# Changing a minibinder one residue at a time against an Fe-S oxidoreductase

The target was an Fe-S oxidoreductase from unclassified Spirochaetota.

Target sequence: MKENKTPFRPPCAECGGKCCEYIAIEIGKPSTKTDYDNIRWYLAHKDVHVFVDHNRKWHVEFRTPCENLTADKKCTIYENRPRICSRHGIGEQECEFFASPYLLYISSPGQFEEYLLKKGIDWRFKNQDARRRRQ

Starting binder: GEEEVEEMMELIEELIERLSRSPDERDRMLALILYVILREMRRNMAKGDPRVRIASGGSSSEEVRAIIRRGEERLQ

This is the structural model for those sequences.
């Protein structure tokens, strides 16, 4: 067997550039009312979503396609890709071609509020609740 | 060190302020990206680890600097 010279090679030509469609920034797991409020604000923006990966790490996702991704979903700089792209999917990190990278995917403030409700999390500020009761 | 991170955070704050006022939607998206990074740097700094990971879990300082440089280029 010749296993020592078999590097992981994602099938980007067949993939359609799934990971080229976004940038994701890891954030701390939300745990305070300020955290929840900030995430609701992020999610209020077009093309800004939140996901939790299989390592239970929270991310803010920005759906901003790479300028080097063609309409045919090919990378024009494939042989000279930035290291973040060429290292994607190596090791235990999953390439989106093979499996969903998400345990949880949230695309709107309402979806996040539903998640918080199901977890029994009191996310509202006191003044905010008082105003709603009056109206 | 800690001084370098604080200088980076100050630069990020300036970029956010200027990019968020841009009529260009891409500049406003970049401002929001930087805002998320800044908040995570502050959170992680309080825990003694100012690193912020982008997409792959590699060295986050190189990727953050690249985003900062992109912001600076947009303001030229």
């Amino acid at each position: 067997m010749k296993e020592n010279k078999t590097p992981f090679r994602p099938p980007c030509a067949e993939c359609g550039g799934k990971c080229c469609e976004y940038i994701a920034i890891e954030i701390g797991k939300p745990s305070t009312k300020t955290d929840y409020d900030n995430i609701r604000w992020y999610l209020a923006h077009k093309d800004v979503h939140v996901f939790v990966d299989h390592n239970r790490k929270w991310h803010v996702e920005f759906r901003t396609p790479c300028e080097n991704l063609t309409a045919d979903k090919k990378c024009t700089i494939y042989e000279n890709r930035p290291r973040i792209c060429s290292r994607h999917g190596i090791g235990e990190q999953e390439c989106e071609f093979f499996a969903s990278p998400y345990l949880l995917y949230i695309s709107s403030p309402g979806q996040f509020e539903e998640y918080l409700l199901k977890k029994g999390i009191d996310w509202r500020f006191k003044n905010q609740d008082a105003r709603r009761r009056r109206q | 060190g800690e001084e370098e991170v604080e200088e980076m955070m100050e630069l990020i704050e300036e970029l956010i302020e200027r990019l968020s006022r841009s009529p260009d939607e891409r500049d406003r998206m970049l401002a929001l990206i930087l805002y998320v990074i800044l908040r995570e740097m502050r959170r992680n700094m309080a825990k003694g680890d100012p690193r912020v990971r982008i997409a792959s879990g590699g060295s986050s300082s190189e990727e953050v600097r690249a985003i900062i440089r992109r912001g600076e280029e947009r303001l030229q």

All structures and binding effects here were computed rather than measured, so they could be mistaken.

## Step 1: L32E

In the starting design, the first reference, binder L32 on helix 2 rested against target W41, H45 and F62. In the L32E variant, predicted recognition of the target was far poorer. The binder could no longer be placed reliably, probably because burying a carboxylate among aromatic rings is costly.

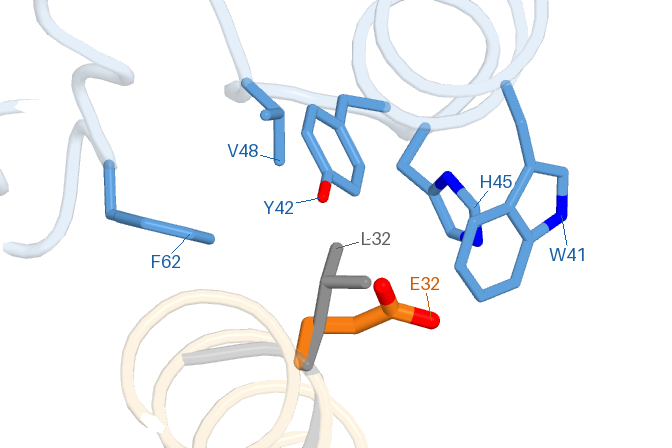
L32E laid onto the earlier pose, with the old side chain gray, the new one orange, and target W41, H45, F62 and their neighbors blue. Throughout, dashed lines are the polar contacts of just the one model drawn; the description keeps to bonds found in a majority of the models.

## Step 2: R39K

Binder R39, on helix 2, lay against target N38 and hydrogen-bonded to target Y42. Once R39K was introduced, the modelled binder was neither tighter nor weaker, so the reference stood. Lysine only grazed those residues, while binder E62 gained a salt bridge to target R83. Either the arginine contributed little or the new bridge compensated.

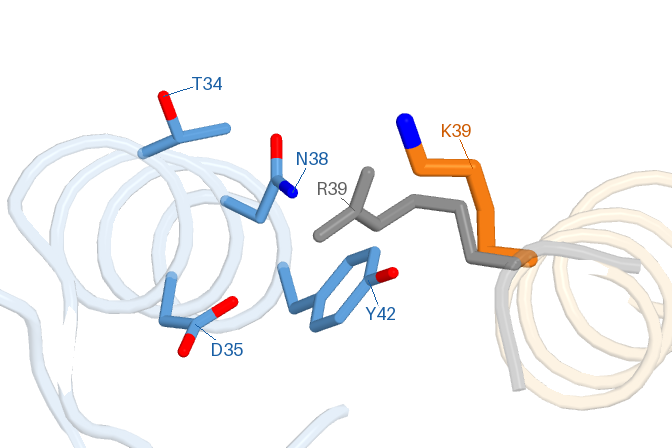
R39K with target D35, N38 and Y42.

## Step 3: R70Y

On helix 3, binder R70 formed a salt bridge with target E67. With R70Y, the expected result was essentially no change in binding, and arginine stayed. Tyrosine found no lasting partner, which suggested that the bridge was worth little, as is common for charge pairs exposed to water.

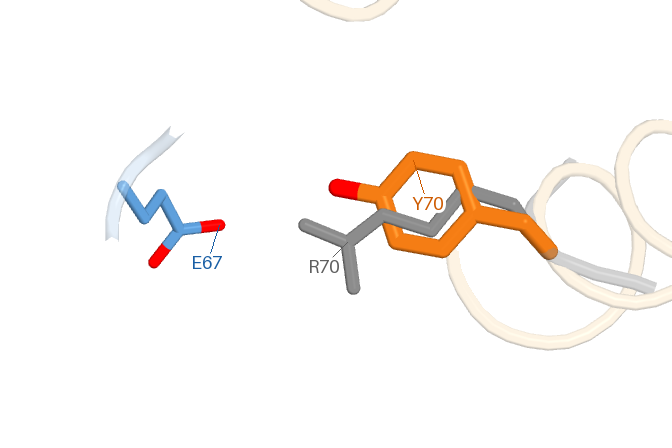
R70Y with target E67.

## Step 4: G57K

G57, in the binder's loop, just brushed target Q93. In the G57K variant, computed recognition was about equal to that of the reference, which was retained. Lysine reached target I84, but binder R39 lost its hydrogen bond to target Y42, so small effects may have cancelled.

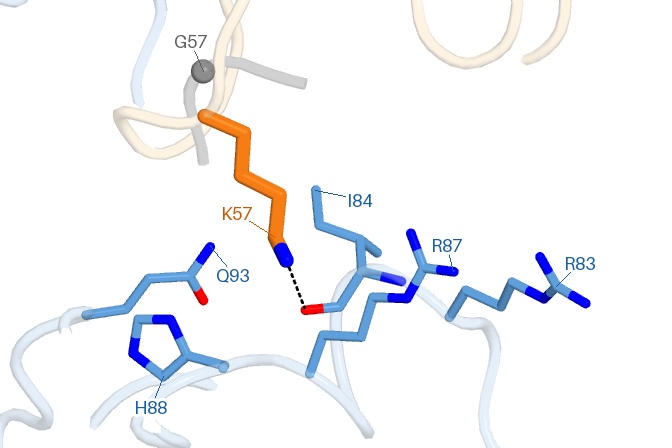
G57K with target I84, H88 and Q93.

## Step 5: E63G

Binder E63, on helix 3, leaned against target I84. Once E63G was introduced, the design became a tighter binder in the prediction and took over as the reference. Glycine made no steady contact, and the hydrogen bond from binder R39 to target Y42 disappeared. With no new contact to credit, the gain plausibly came from removing a charged group beside a hydrophobic side chain.

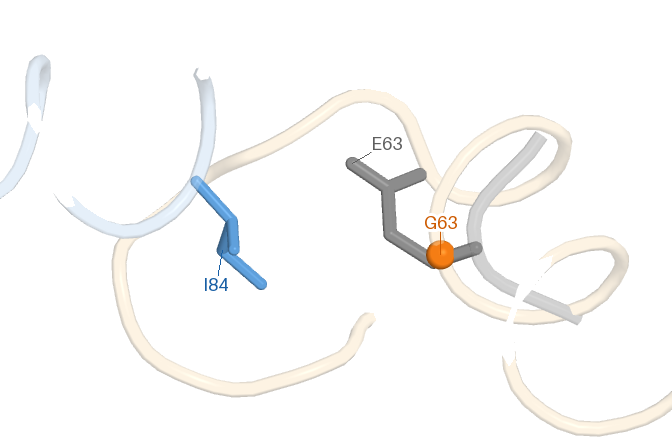
E63G with target I84.

## Step 6: E40R

Binder E40, on helix 2, touched target I27 and hydrogen-bonded to the backbone of target G28. Taking on E40R brought a large predicted loss of binding, and the change was dropped. No dependable binding arrangement emerged. Arginine is long, positive and a hydrogen-bond donor, perhaps a poor match for backbone that had accommodated an acceptor.

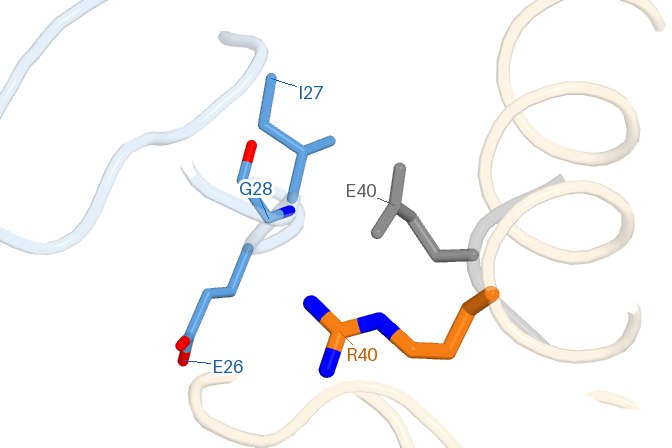
E40R with target E26, I27 and G28.

## Step 7: L32Y

This change put tyrosine where binder L32 met target W41, H45 and F62. Predicted recognition was far poorer in the variant than in the reference, so leucine stayed. Tyrosine touched and hydrogen-bonded to target H45 but gave up W41 and F62. Its rigid, polar-tipped ring apparently could not reproduce leucine's hydrophobic fit.

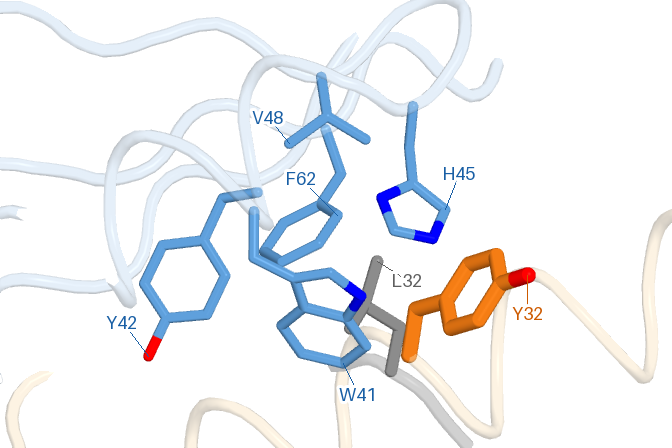
L32Y with target W41, H45 and F62.

## Step 8: R53D

Binder loop residue R53 held target E26 through a backbone-to-backbone hydrogen bond, packing and a salt bridge. Once R53D was introduced, the modelled binder became much weaker, and the change was discarded. Aspartate put a negative charge near target E26, and the binder shifted, separating its I54 from target I84 and its R70 from target E67. Charge repulsion was the likely trigger.

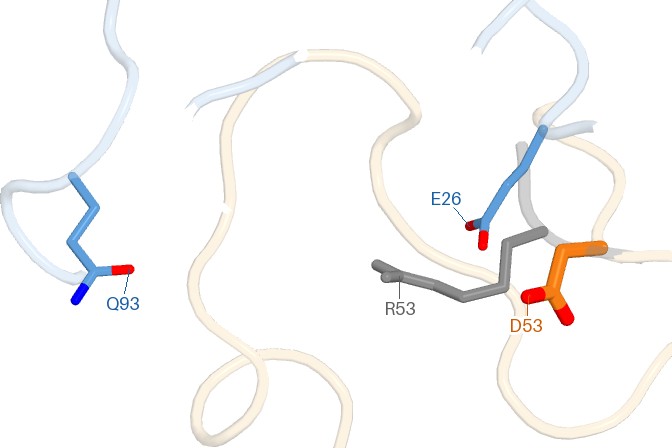
R53D with target E26 and Q93.

## Step 9: E62P

Binder E62, on helix 3, made only glancing contact with target R83. With E62P, the computed result was a loss of binding, and the reference held. Proline had no stable target contact, and the binder moved. Its L32 picked up target V48, but its V36, I54 and R70 lost target F62, I84 and E67, respectively. Proline lacks the backbone NH that a helix relies on, so it probably distorted the scaffold.

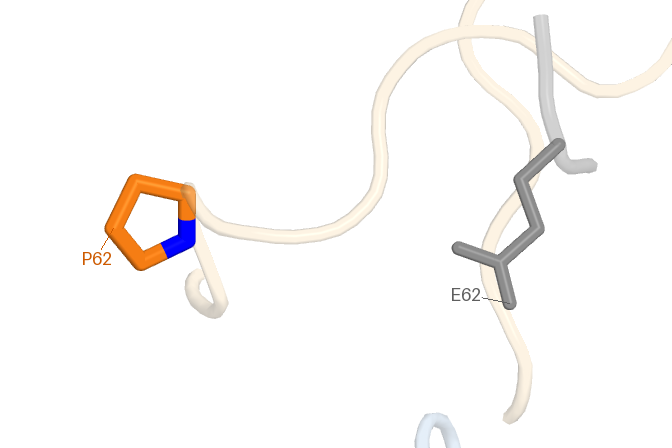
E62P with the old binder laid onto the new pose and no target residue near enough to draw.

## Step 10: Y35F

Binder Y35, on helix 2, sat against target W41 and Y42. In the Y35F variant, predicted recognition roughly matched the reference, and the change was not kept. Phenylalanine retained only W41, while binder R39 gained hydrogen bonds to target N38 and Y42. The hydroxyl seemed dispensable.

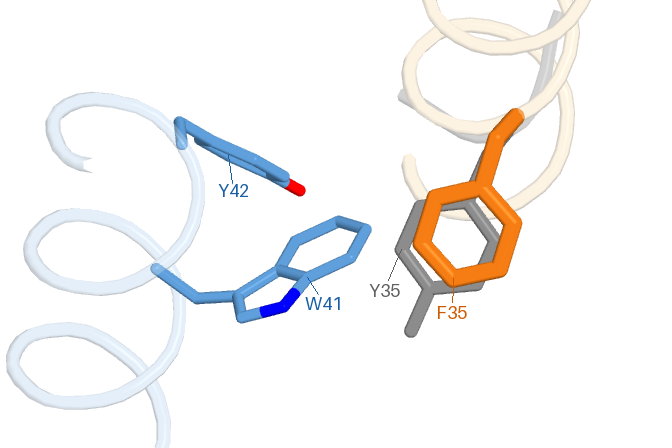
Y35F with target W41 and Y42.

## Step 11: Y35L

Here leucine replaced the binder Y35 ring beside target W41 and Y42. Once Y35L was in, the binder was predicted to be neither tighter nor weaker, and tyrosine stayed. Leucine still met target W41, and binder R39 now lay against and hydrogen-bonded to target Y42. Hydrophobic cover for W41 appeared sufficient, aromatic or not.

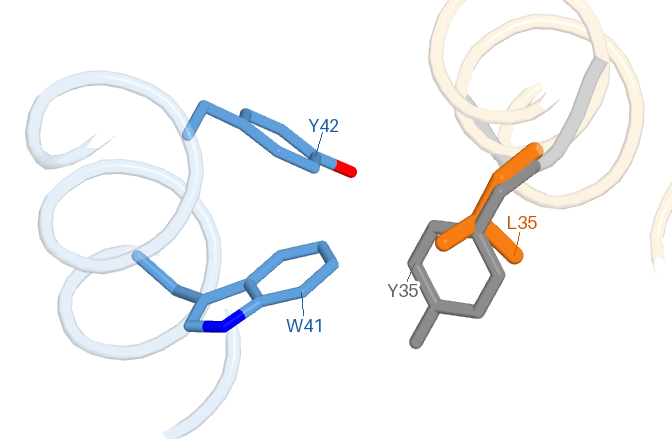
Y35L with target W41 and Y42.

## Step 12: I54Y

In the reference, binder loop residue I54 nestled against target I25 and I84. Taking on I54Y led to a loss of modelled binding, so it was set aside. Tyrosine touched the same residues, leaving the drop unexplained by contacts. The compact, beta-branched isoleucine may have supported the loop's shape better.

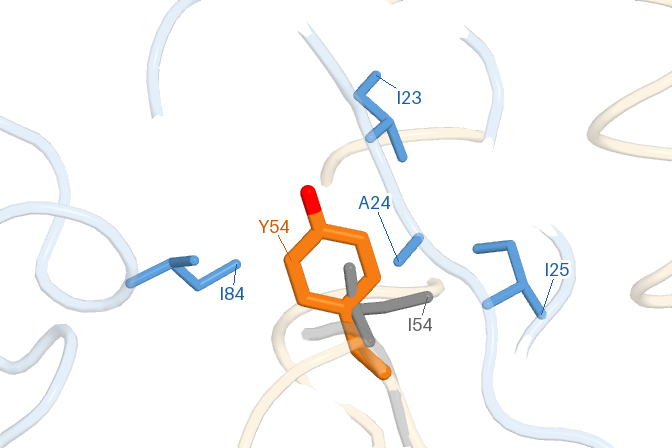
I54Y with target I23, A24, I25 and I84.

## Step 13: E40A

This change trimmed binder E40, which had reached target I27 and the G28 backbone. In the E40A variant, expected recognition was about equal to that of the reference, which stayed in place. Alanine merely skimmed target E26, while binder R43 gained a hydrogen bond to the backbone of target K29. The glutamate's contacts thus looked dispensable or replaceable.

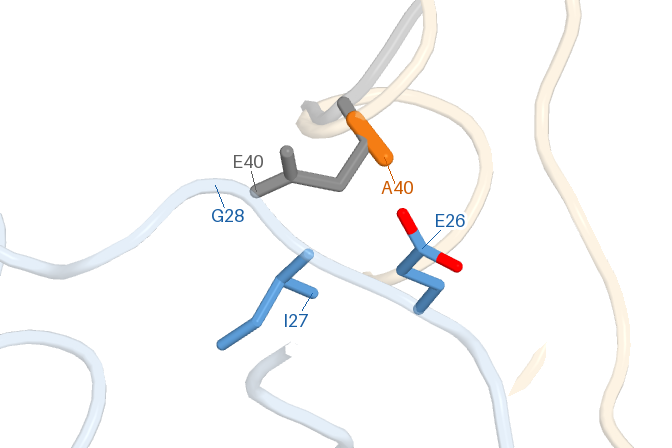
E40A with target E26, I27 and G28.

## Step 14: E40N

Here a shorter, neutral amide replaced binder E40 beside target I27 and G28. Once E40N was introduced, the design became a far weaker binder in the prediction and was rejected. Asparagine kept the I27 contact without the G28 hydrogen bond. Alanine had lost that bond harmlessly, so the contacts alone did not explain this. An unsatisfied polar group against the target may have cost more than an empty space.

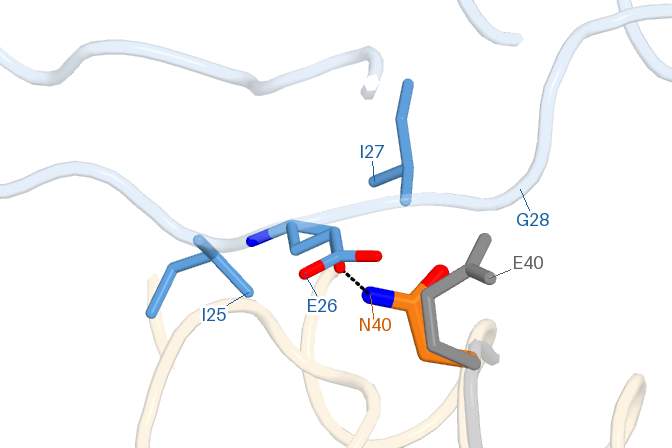
E40N with target I25, E26, I27 and G28.

## Step 15: V36T

Binder V36, on helix 2, was tucked among target I25, Y42, V60 and F62. With V36T, the predicted result was no appreciable change in binding, and valine was retained. Threonine lost V60 but kept the others and hydrogen-bonded to target Y42. Binder I33 also gained target I23, while binder Y35 lost target Y42. Threonine's valine-like shape, with a partner for its hydroxyl, probably made the polarity tolerable.

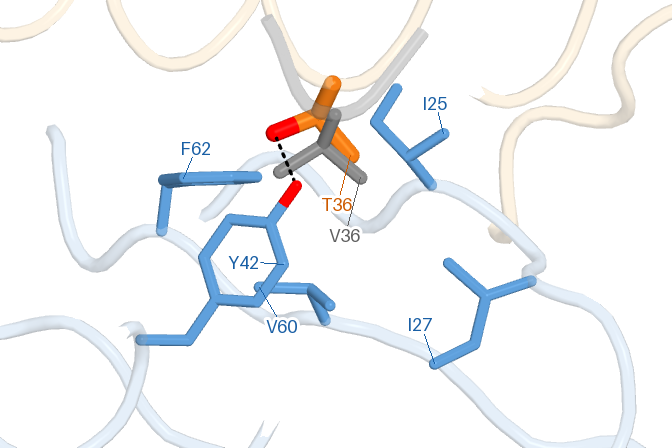
V36T with target I25, Y42, V60 and F62.

## Step 16: L32H

Histidine replaced binder L32 against target W41, H45 and F62. In the L32H variant, computed recognition was far poorer, and the reference was unchanged. Histidine touched the same residues, so lost contacts were not the explanation. Together with glutamate and tyrosine, it suggested that this patch favored a nonpolar side chain of leucine's shape.

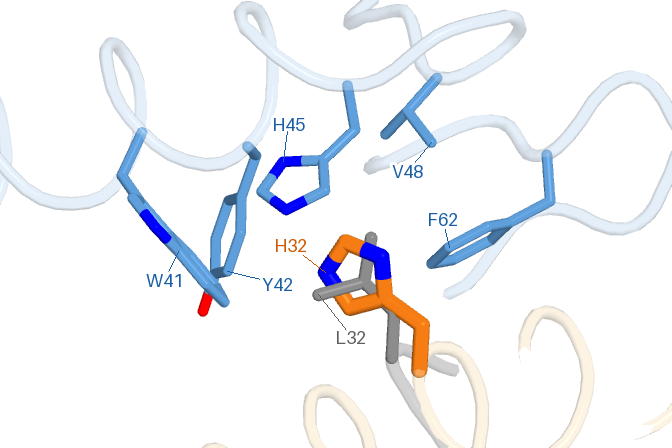
L32H with target W41, H45 and F62.

## Step 17: A55N

Binder loop residue A55 touched target A24, and their backbones shared a hydrogen bond. Once A55N was introduced, the binder was predicted to be tighter and became the reference. N55 preserved the backbone pairing, added a side-chain hydrogen bond to the target A24 backbone, and settled against target I84. Its own backbone also hydrogen-bonded to target H88. These additions likely anchored the loop more firmly to the target strand.

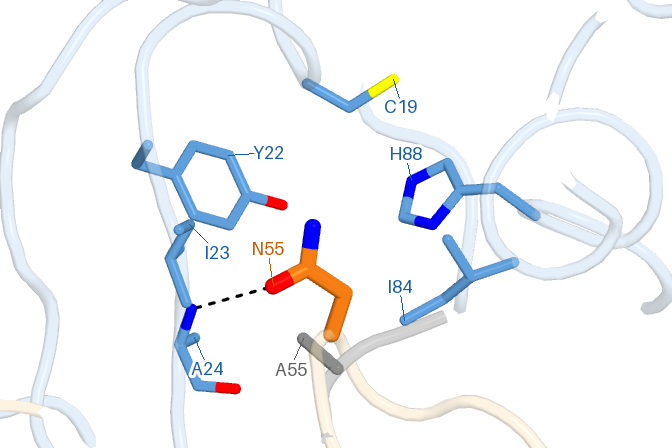
A55N with target Y22, A24, I84 and H88.

## The final design and what this target wants

The best design carried E63G+A55N and was predicted to bind far better than the start.

Final sequence: GEEEVEEMMELIEELIERLSRSPDERDRMLALILYVILREMRRNMAKGDPRVRINSGGSSSEGVRAIIRRGEERLQ

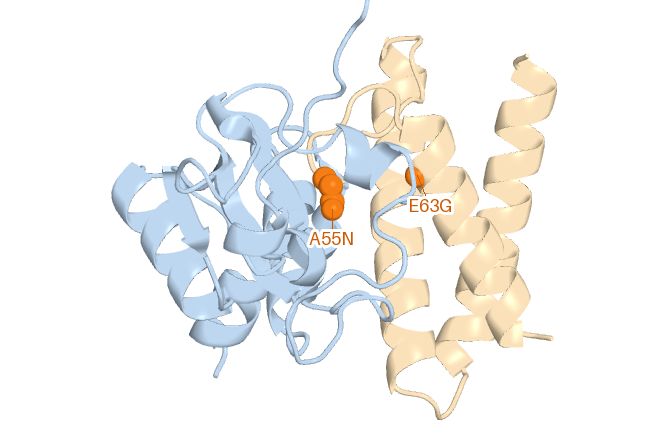
The final complex, with the target pale blue, the binder pale orange, and side chains that differ from the start as orange spheres.

The predictions favored a hydrophobic face on binder helix 2, formed by M29, L32, I33, Y35, V36 and I37, over the target surface around I25, W41, Y42, H45 and F62. Binder position 32 strongly preferred leucine to a charged side chain or a ring with polar atoms. Position 35 accepted other sizeable hydrophobic residues, and 36 accepted threonine, while 29, 33 and 37 went untested. Binder position 40 worked with glutamate or alanine, but not arginine or asparagine.

The other favored anchor was the binder's loop, paired backbone to backbone with target A24 and E26. It did best with arginine at 53 opposite target E26, compact isoleucine at 54, and hydrogen-bonding asparagine at 55. A negative charge at 53 and a bulky ring at 54 both lowered predicted binding.

On binder helix 3, the predictions favored removing the glutamate at 63, beside target I84, and avoiding proline at 62. The contacts of binder R39 and R70 could each be given up with little predicted effect.